Mutating a nanobody against a Dabb family protein

The starting design is a nanobody (VHH) with no reliably predicted position on its target, a Dabb family protein from the Terrabacteria group. Every structure and outcome here is computed, and none rests on a binding measurement.

Target sequence: MVRHVALFRWKDGTTAADVSRVEEGLRPLPSQIPCIRAYRFGRDLGIQEGNADFAVVADFEDEDGLRTYAEHPIHVAVVSERIRPLVRSREAIQYVIEDSD

Starting nanobody: QVQLQESGGGLVQAGGSLRLSCTTSGFTEGVNVDSWFRQAPGEEREFVGAILAFTDARYYADSVKGRFTISRDNAKNTFYLQMNSLKTEDTAVYYCAATNGFITYFWEEEAYDYWGQGTQVTVSS

Structure prediction before any mutation:
């Protein structure tokens, strides 16, 4: 399986309501995009200075599933409409994991 | 060595049409994402549209939706920007950009490894 991890840092002035709209957009994606095998996201807890603000973790059977997700119109709409306006910076990594079933 | 070359820019009257071409060379495994950006004088470079090779999906900035169309001809290693119903606000230097890597944020300049030199499009009133 392939795991995609994205970490986001928000622009100054980003509100809790803004982040809630991101979460609302992301929550239905696993049911709308069949190639998503696992999907988790959340806000940083604020335990340590210098952390990113938000994370998305998505698992796929293979790289083709990941590319389908990345290019999927529903995912692109959420990212472009709700995430992109808030983002100061983004980091990402993809790596191989064992099947979890 | 990877190279991108834009062509087809020029002067056109408002309401007119123009087609830009971007010829790619030096990619051994083809191009995964092709995009167009533009930069008006004194402004930052902005996303115009992209074509994603894996799904053949096409995406456009809101300011050009319904007027601009991206297409590609893989046999010629060329992708195109068809610009219709041009407005004076479309005046800019247009750049093609490409990557053969994985892409998640195709509207960002940082996503692209390769850039053309730019071609001027001037829309007169």
């Amino acid at each position: 399986m392939v795991r995609h991890v994205a970490l986001f840092r928000w622009k100054d002035g980003t509100t809790a309501a803004d982040v809630s709209r991101v979460e609302e957009g992301l929550r239905p994606l696993p049911s709308q995009i069949p190639c998503i095998r696992a999907y988790r996201f959340g806000r940083d807890l604020g335990i340590q200075e210098g952390n990113a603000d938000f994370a998305v973790v998505a698992d796929f059977e293979d790289e083709d599933g990941l590319r389908t997700y990345a290019e999927h119109p529903i995912h692109v709409a959420v990212v472009s409409e709700r995430i992109r306006p808030l983002v100061r910076s983004r980091e990402a990594i993809q790596y191989v994991i064992e099947d979890s079933d | 060595q990877v190279q991108l070359q834009e062509s087809g820019g020029g002067l056109v009257q408002a309401g007119g049409s123009l087609r830009l071409s971007c010829t790619t060379s030096g990619f051994t495994e083809g191009v995964n994402v092709d995009s167009w950006f533009r930069q008006a004088p004194g402004e930052e470079r902005e996303f115009v549209g992209a074509i994603l090779a894996f799904t053949d999906a096409r995406y456009y900035a809101d300011s050009v939706k319904g007027r601009f169309t991206i297409s590609r001809d893989n046999a010629k290693n060329t992708f195109y920007l068809q610009m219709n119903s041009l407005k004076t606000e479309d005046t800019a230097v247009y750049y093609c950009a490409a990557t053969n890597g994985f892409i998640t944020y195709f509207w960002e300049e940082e996503a692209y490894d390769y850039w053309g030199q730019g071609t001027q499009v001037t829309v007169s009133s």

Residues are numbered sequentially along each chain, without an antibody scheme. Each candidate makes mutations in the baseline, the best nanobody so far.

What happens when Y59S in CDR2 joins Y105Q and W107E in CDR3?

Prediction: The candidate ranks worse. Three aromatic side chains become polar or charged, but neither design has a dependable placement, so contacts cannot explain the loss.

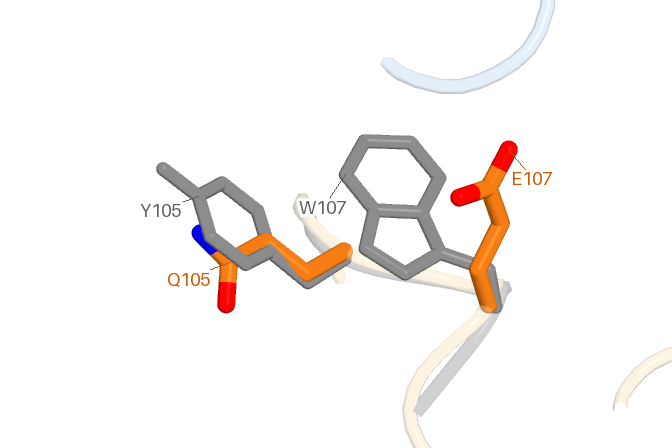
Y105Q and W107E, with the old binder overlaid on the new pose; close-ups show old side chains gray, new ones orange and any target residues blue. Here and below, any dashes link polar atoms that lie close in one sampled model; the text goes by what most predictions agree on, which may be fewer bonds.

How does T55Y in CDR2 fare?

Prediction: It ranks about the same, and the starting design stays the baseline. With either the small threonine or the bulky tyrosine, the nanobody's position is uncertain.

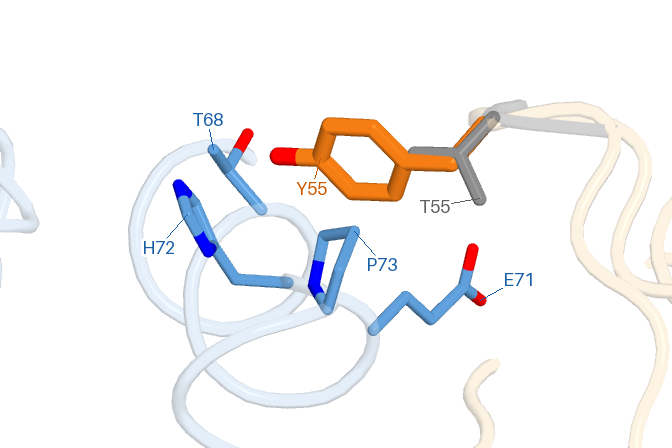
T55Y near target T68, E71, H72 and P73, with the old binder overlaid on the new pose.

What does L52F do in the same loop?

Prediction: This candidate is predicted to bind more tightly and becomes the baseline. The nanobody now settles into a defined position, with F52 against target E71. The flat ring may cover the glutamate's carbon stem better than leucine does.

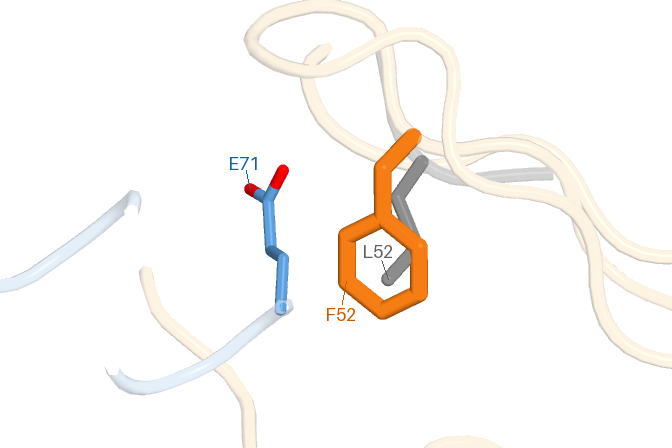
L52F beside target E71.

What follows from combining N32D in CDR1 with F54Y and Y105K?

Prediction: The combination ranks far worse. In the baseline, N32 grazes target R67 and E71, F54 rests on the target's helical D64, R67 and T68, and Y105 meets target V79 and R90. The candidate loses its defined position, and the blame cannot be assigned to one mutation.

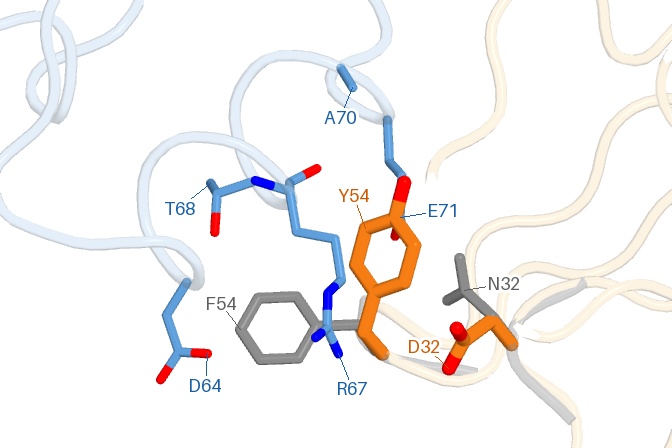
F54Y and N32D overlaid on the earlier pose, near target D64, R67, T68, A70 and E71.

What is the effect of F54H alone?

Prediction: Weaker binding is predicted. Phenylalanine lies along target D64, R67 and T68, whereas histidine leaves the placement unsure. A smaller, more polar ring probably covers the nonpolar parts of those side chains less well.

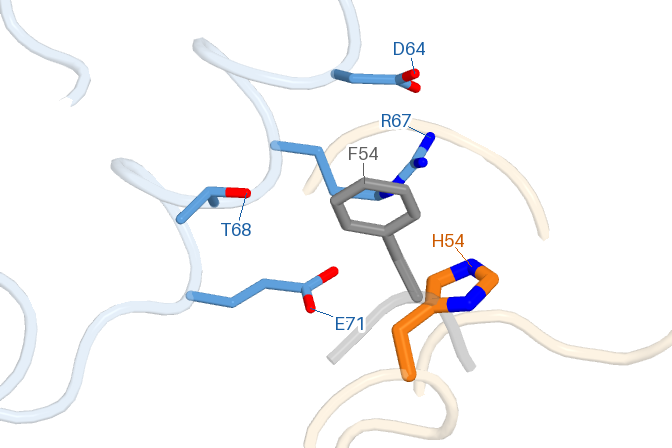
F54H with target D64, R67, T68 and E71.

And F54Y on its own?

Prediction: It also ranks worse. Tyrosine adds only a hydroxyl, yet the fit against target D64, R67 and T68 is no longer dependable. The site may have little tolerance for a polar ring tip.

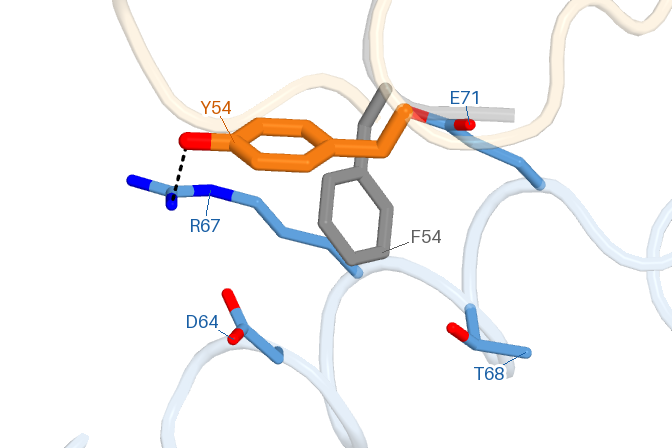
F54Y with target D64, R67, T68 and E71.

How does Y105F in CDR3 compare?

Prediction: It ranks far better and is carried forward alongside F52. The ring keeps its contacts with target V79 and R90 and adds target F8. Dropping the hydroxyl plausibly avoids burying a polar group among hydrophobic side chains.

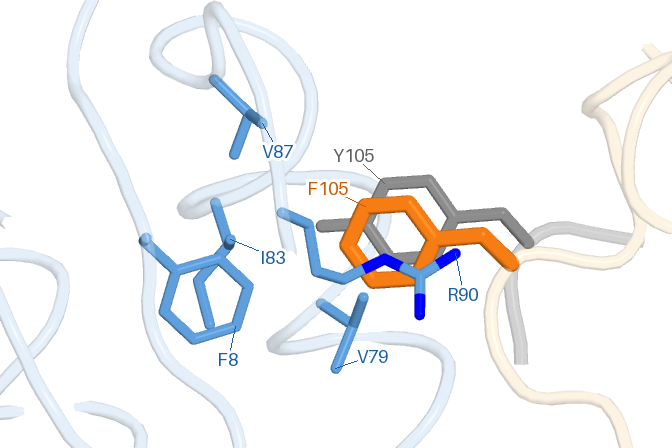
Y105F among target F8, V79, I83, V87 and R90.

What about F54N, T104R and F105S together?

Prediction: The candidate is predicted to bind far more weakly. It gives up the rings lying on target D64 and R67 and on target F8, V79 and R90, and has no settled position. T104 only brushes target A70 and R90, but an arginine there might repel R90. These effects cannot be separated.

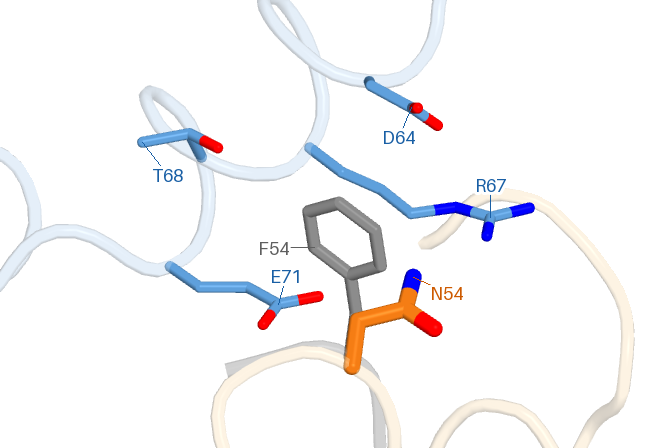
F54N overlaid on the earlier pose, near target D64, R67, T68 and E71.

What does F54A do by itself?

Prediction: It ranks far worse. Phenylalanine covers target D64 and R67, and with alanine the nanobody cannot be placed reliably. A methyl group is presumably too short to replace the ring.

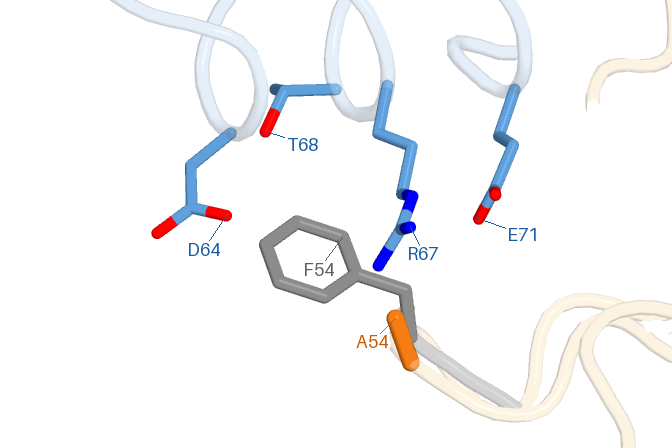
F54A overlaid on the earlier pose, near target D64, R67, T68 and E71.

How does the design respond to Y59H?

Prediction: Binding is predicted to be far weaker. Y59 hydrogen-bonds to the backbone of target E71 and leans on target V76, while histidine keeps only the V76 contact, probably for lack of reach. The salt bridge from binder E108 to target R90 also disappears.

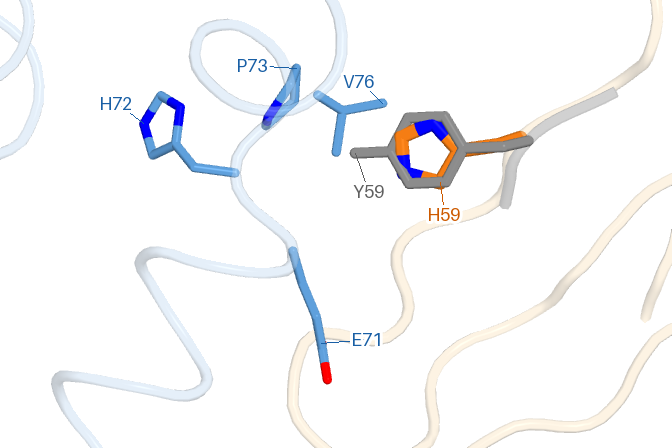
Y59H with target E71, H72, P73 and V76.

What comes of D56G and A57N in CDR2 with I103L in CDR3?

Prediction: This candidate ranks far better, and all three mutations enter the baseline. Where I103 just skims target A70, L103 nestles against target H4, L66 and Q94 and hydrogen-bonds through its backbone to target R90. Leucine branches farther from the backbone, which may suit this patch. N57 turns alanine's glancing contact with target E71 into a hydrogen bond to that residue's backbone. Position 56 has no lasting contact either way.

Elsewhere, binder N32 gains a hydrogen bond to target R67, F105 reaches target R84, E108 shifts its salt bridge from target R90 to R84, and F102 leaves target Q94. No single mutation can be credited.

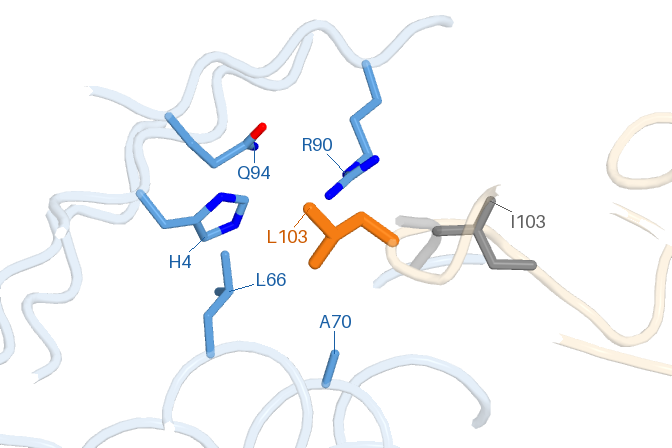
I103L among target H4, L66, A70, R90 and Q94.

Where does a candidate with F54A, T104G and E110D land?

Prediction: It ranks far worse. Its placement becomes uncertain. Of the replaced residues, only F54 steadily touches the target, at D64 and R67, though that does not clear the other mutations.

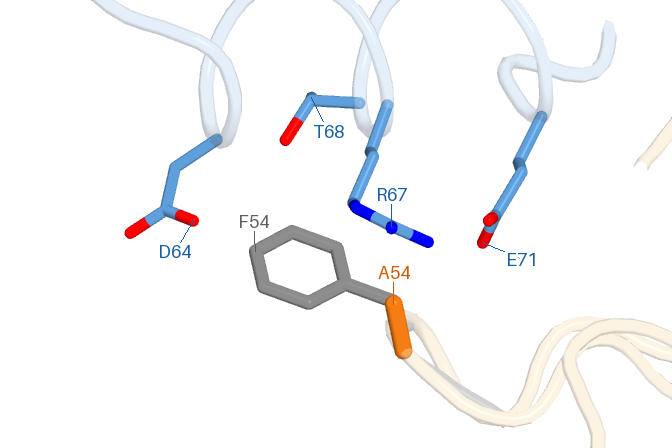
F54A overlaid on the earlier pose, beside target D64, R67, T68 and E71.

What if F54A comes with T55S and A111E instead?

Prediction: The nanobody is predicted to bind far more weakly. A54 loses touch with target D64 and R67. S55 keeps a hydrogen bond to target E71 but lacks threonine's packing and backbone hydrogen bond there. Binder Y59 parts from target P73, and L103 from target L66 and R90. The previously idle position 111 gains a salt bridge to target R90, and F105 regains target F8, but these do not compensate.

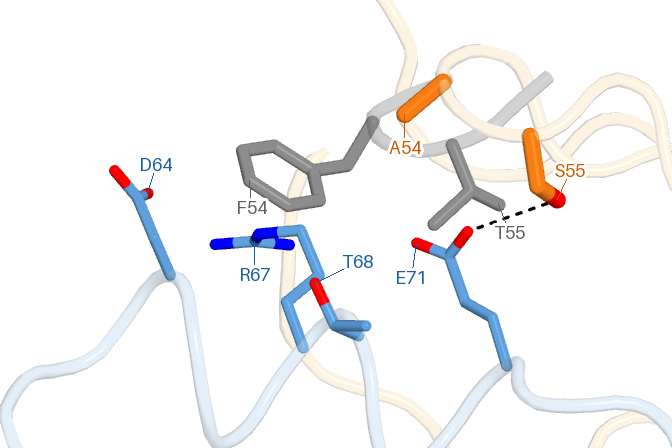
T55S and F54A with target D64, R67, T68 and E71.

How does F54R fare?

Prediction: It ranks far worse. Arginine still lies against target R67, hydrogen-bonds to T68 and forms a salt bridge with E71. However, it gives up the contact with D64 and puts a positive charge beside R67, while binder T55 loses its hold on target E71. Those costs seem to outweigh the new bonds.

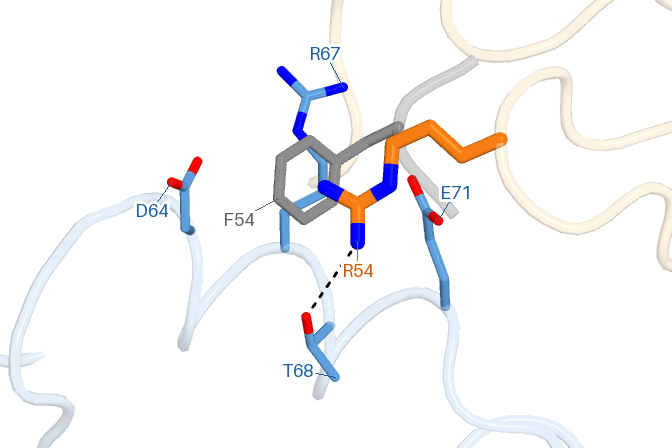
F54R with target D64, R67, T68 and E71.

What is the effect of T104G alone?

Prediction: Far weaker binding is predicted. Neither residue makes lasting contact with the target, so contacts do not explain this. Glycine may loosen the loop between binder L103 and F105.

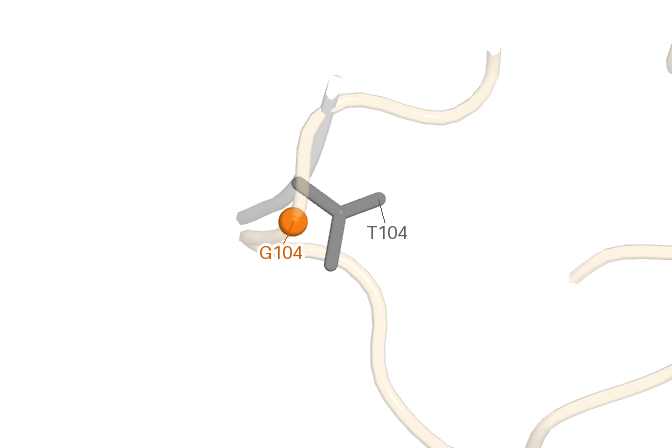
T104G, with no target residue near enough to draw.

What if E108D and D113N accompany T104G?

Prediction: The candidate ranks worse. The shorter D108 retains the salt bridge to target R84 but loses glutamate's packing there. G104 now grazes target R90, binder W107 gains target V76, and position 113 stays out of contact. The loss is milder than with T104G alone, so the added mutations may partly offset it.

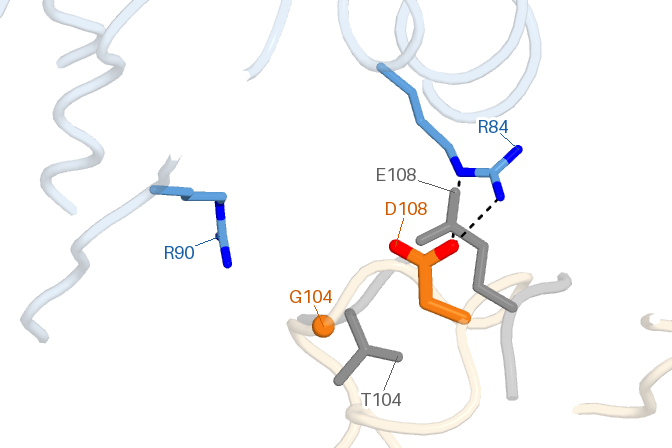
E108D and T104G with target R84 and R90.

What does F54A alone do in the present baseline?

Prediction: Again it ranks far worse. Contact with target D64 and R67 vanishes, binder T55 loses its packing and backbone hydrogen bond with target E71, and Y59 leaves target P73, although F105 picks up target F8. The F54 ring appears to help seat the rest of CDR2.

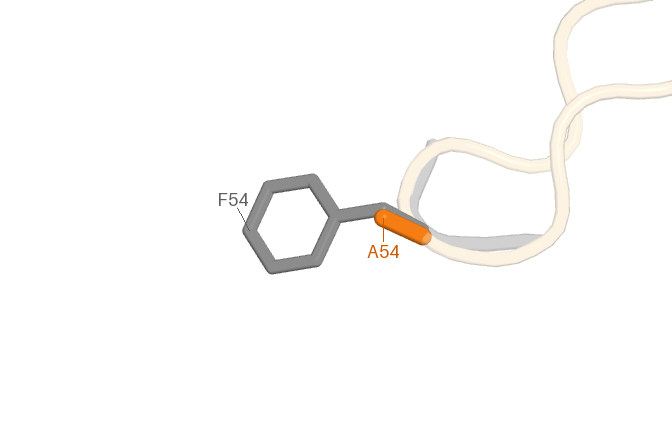
F54A, with the old binder overlaid on the new pose and no target residue near enough to draw.

How does F106I in CDR3 compare?

Prediction: It is predicted to bind far more weakly. F106 rests on target V76, whereas isoleucine finds no steady partner, perhaps because it is shorter. Binder W107 gains contact with V76 without making up the loss.

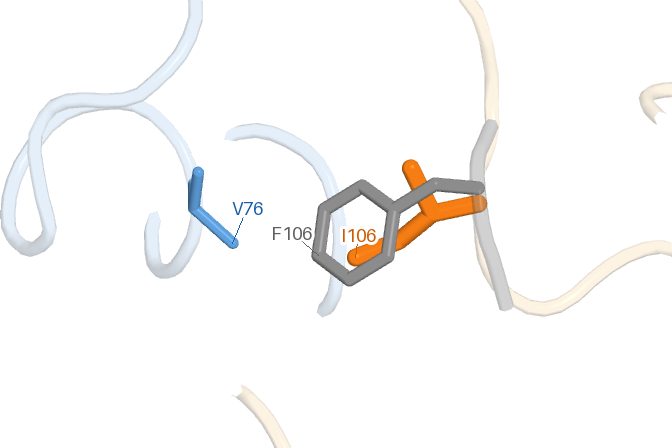
F106I beside target V76.

The best design overall carries L52F, D56G, A57N, I103L and Y105F. It ranks far better than the start, and its interface is predicted with confidence.

Final nanobody: QVQLQESGGGLVQAGGSLRLSCTTSGFTEGVNVDSWFRQAPGEEREFVGAIFAFTGNRYYADSVKGRFTISRDNAKNTFYLQMNSLKTEDTAVYYCAATNGFLTFFWEEEAYDYWGQGTQVTVSS

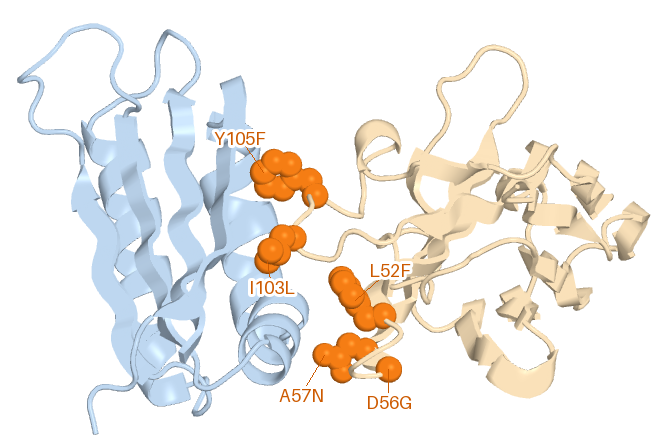
The final complex, with the target pale blue, the binder pale orange and side chains that differ from the start as orange spheres.

Against this target, the predictions favor a CDR2 that covers the helix bearing D64, R67 and E71. That means phenylalanine at binder positions 52 and 54, with T55, N57 and Y59 hydrogen-bonding to target E71. In CDR3, they favor a hydrophobic run: F102 on target L66, R67 and A70, L103 on H4, L66 and Q94, F105 on V79, R84, V87 and R90, F106 on V76, and W107 on V79, S80 and R84. Binder E108 adds a salt bridge to target R84, and N32 a hydrogen bond to target R67.

The predictions disfavor small, polar or positively charged replacements for binder F54, a ring hydroxyl at 54 or 105, histidine at 59 and isoleucine at 106. They also disfavor glycine at 104, even though the threonine there has no steady contact with the target.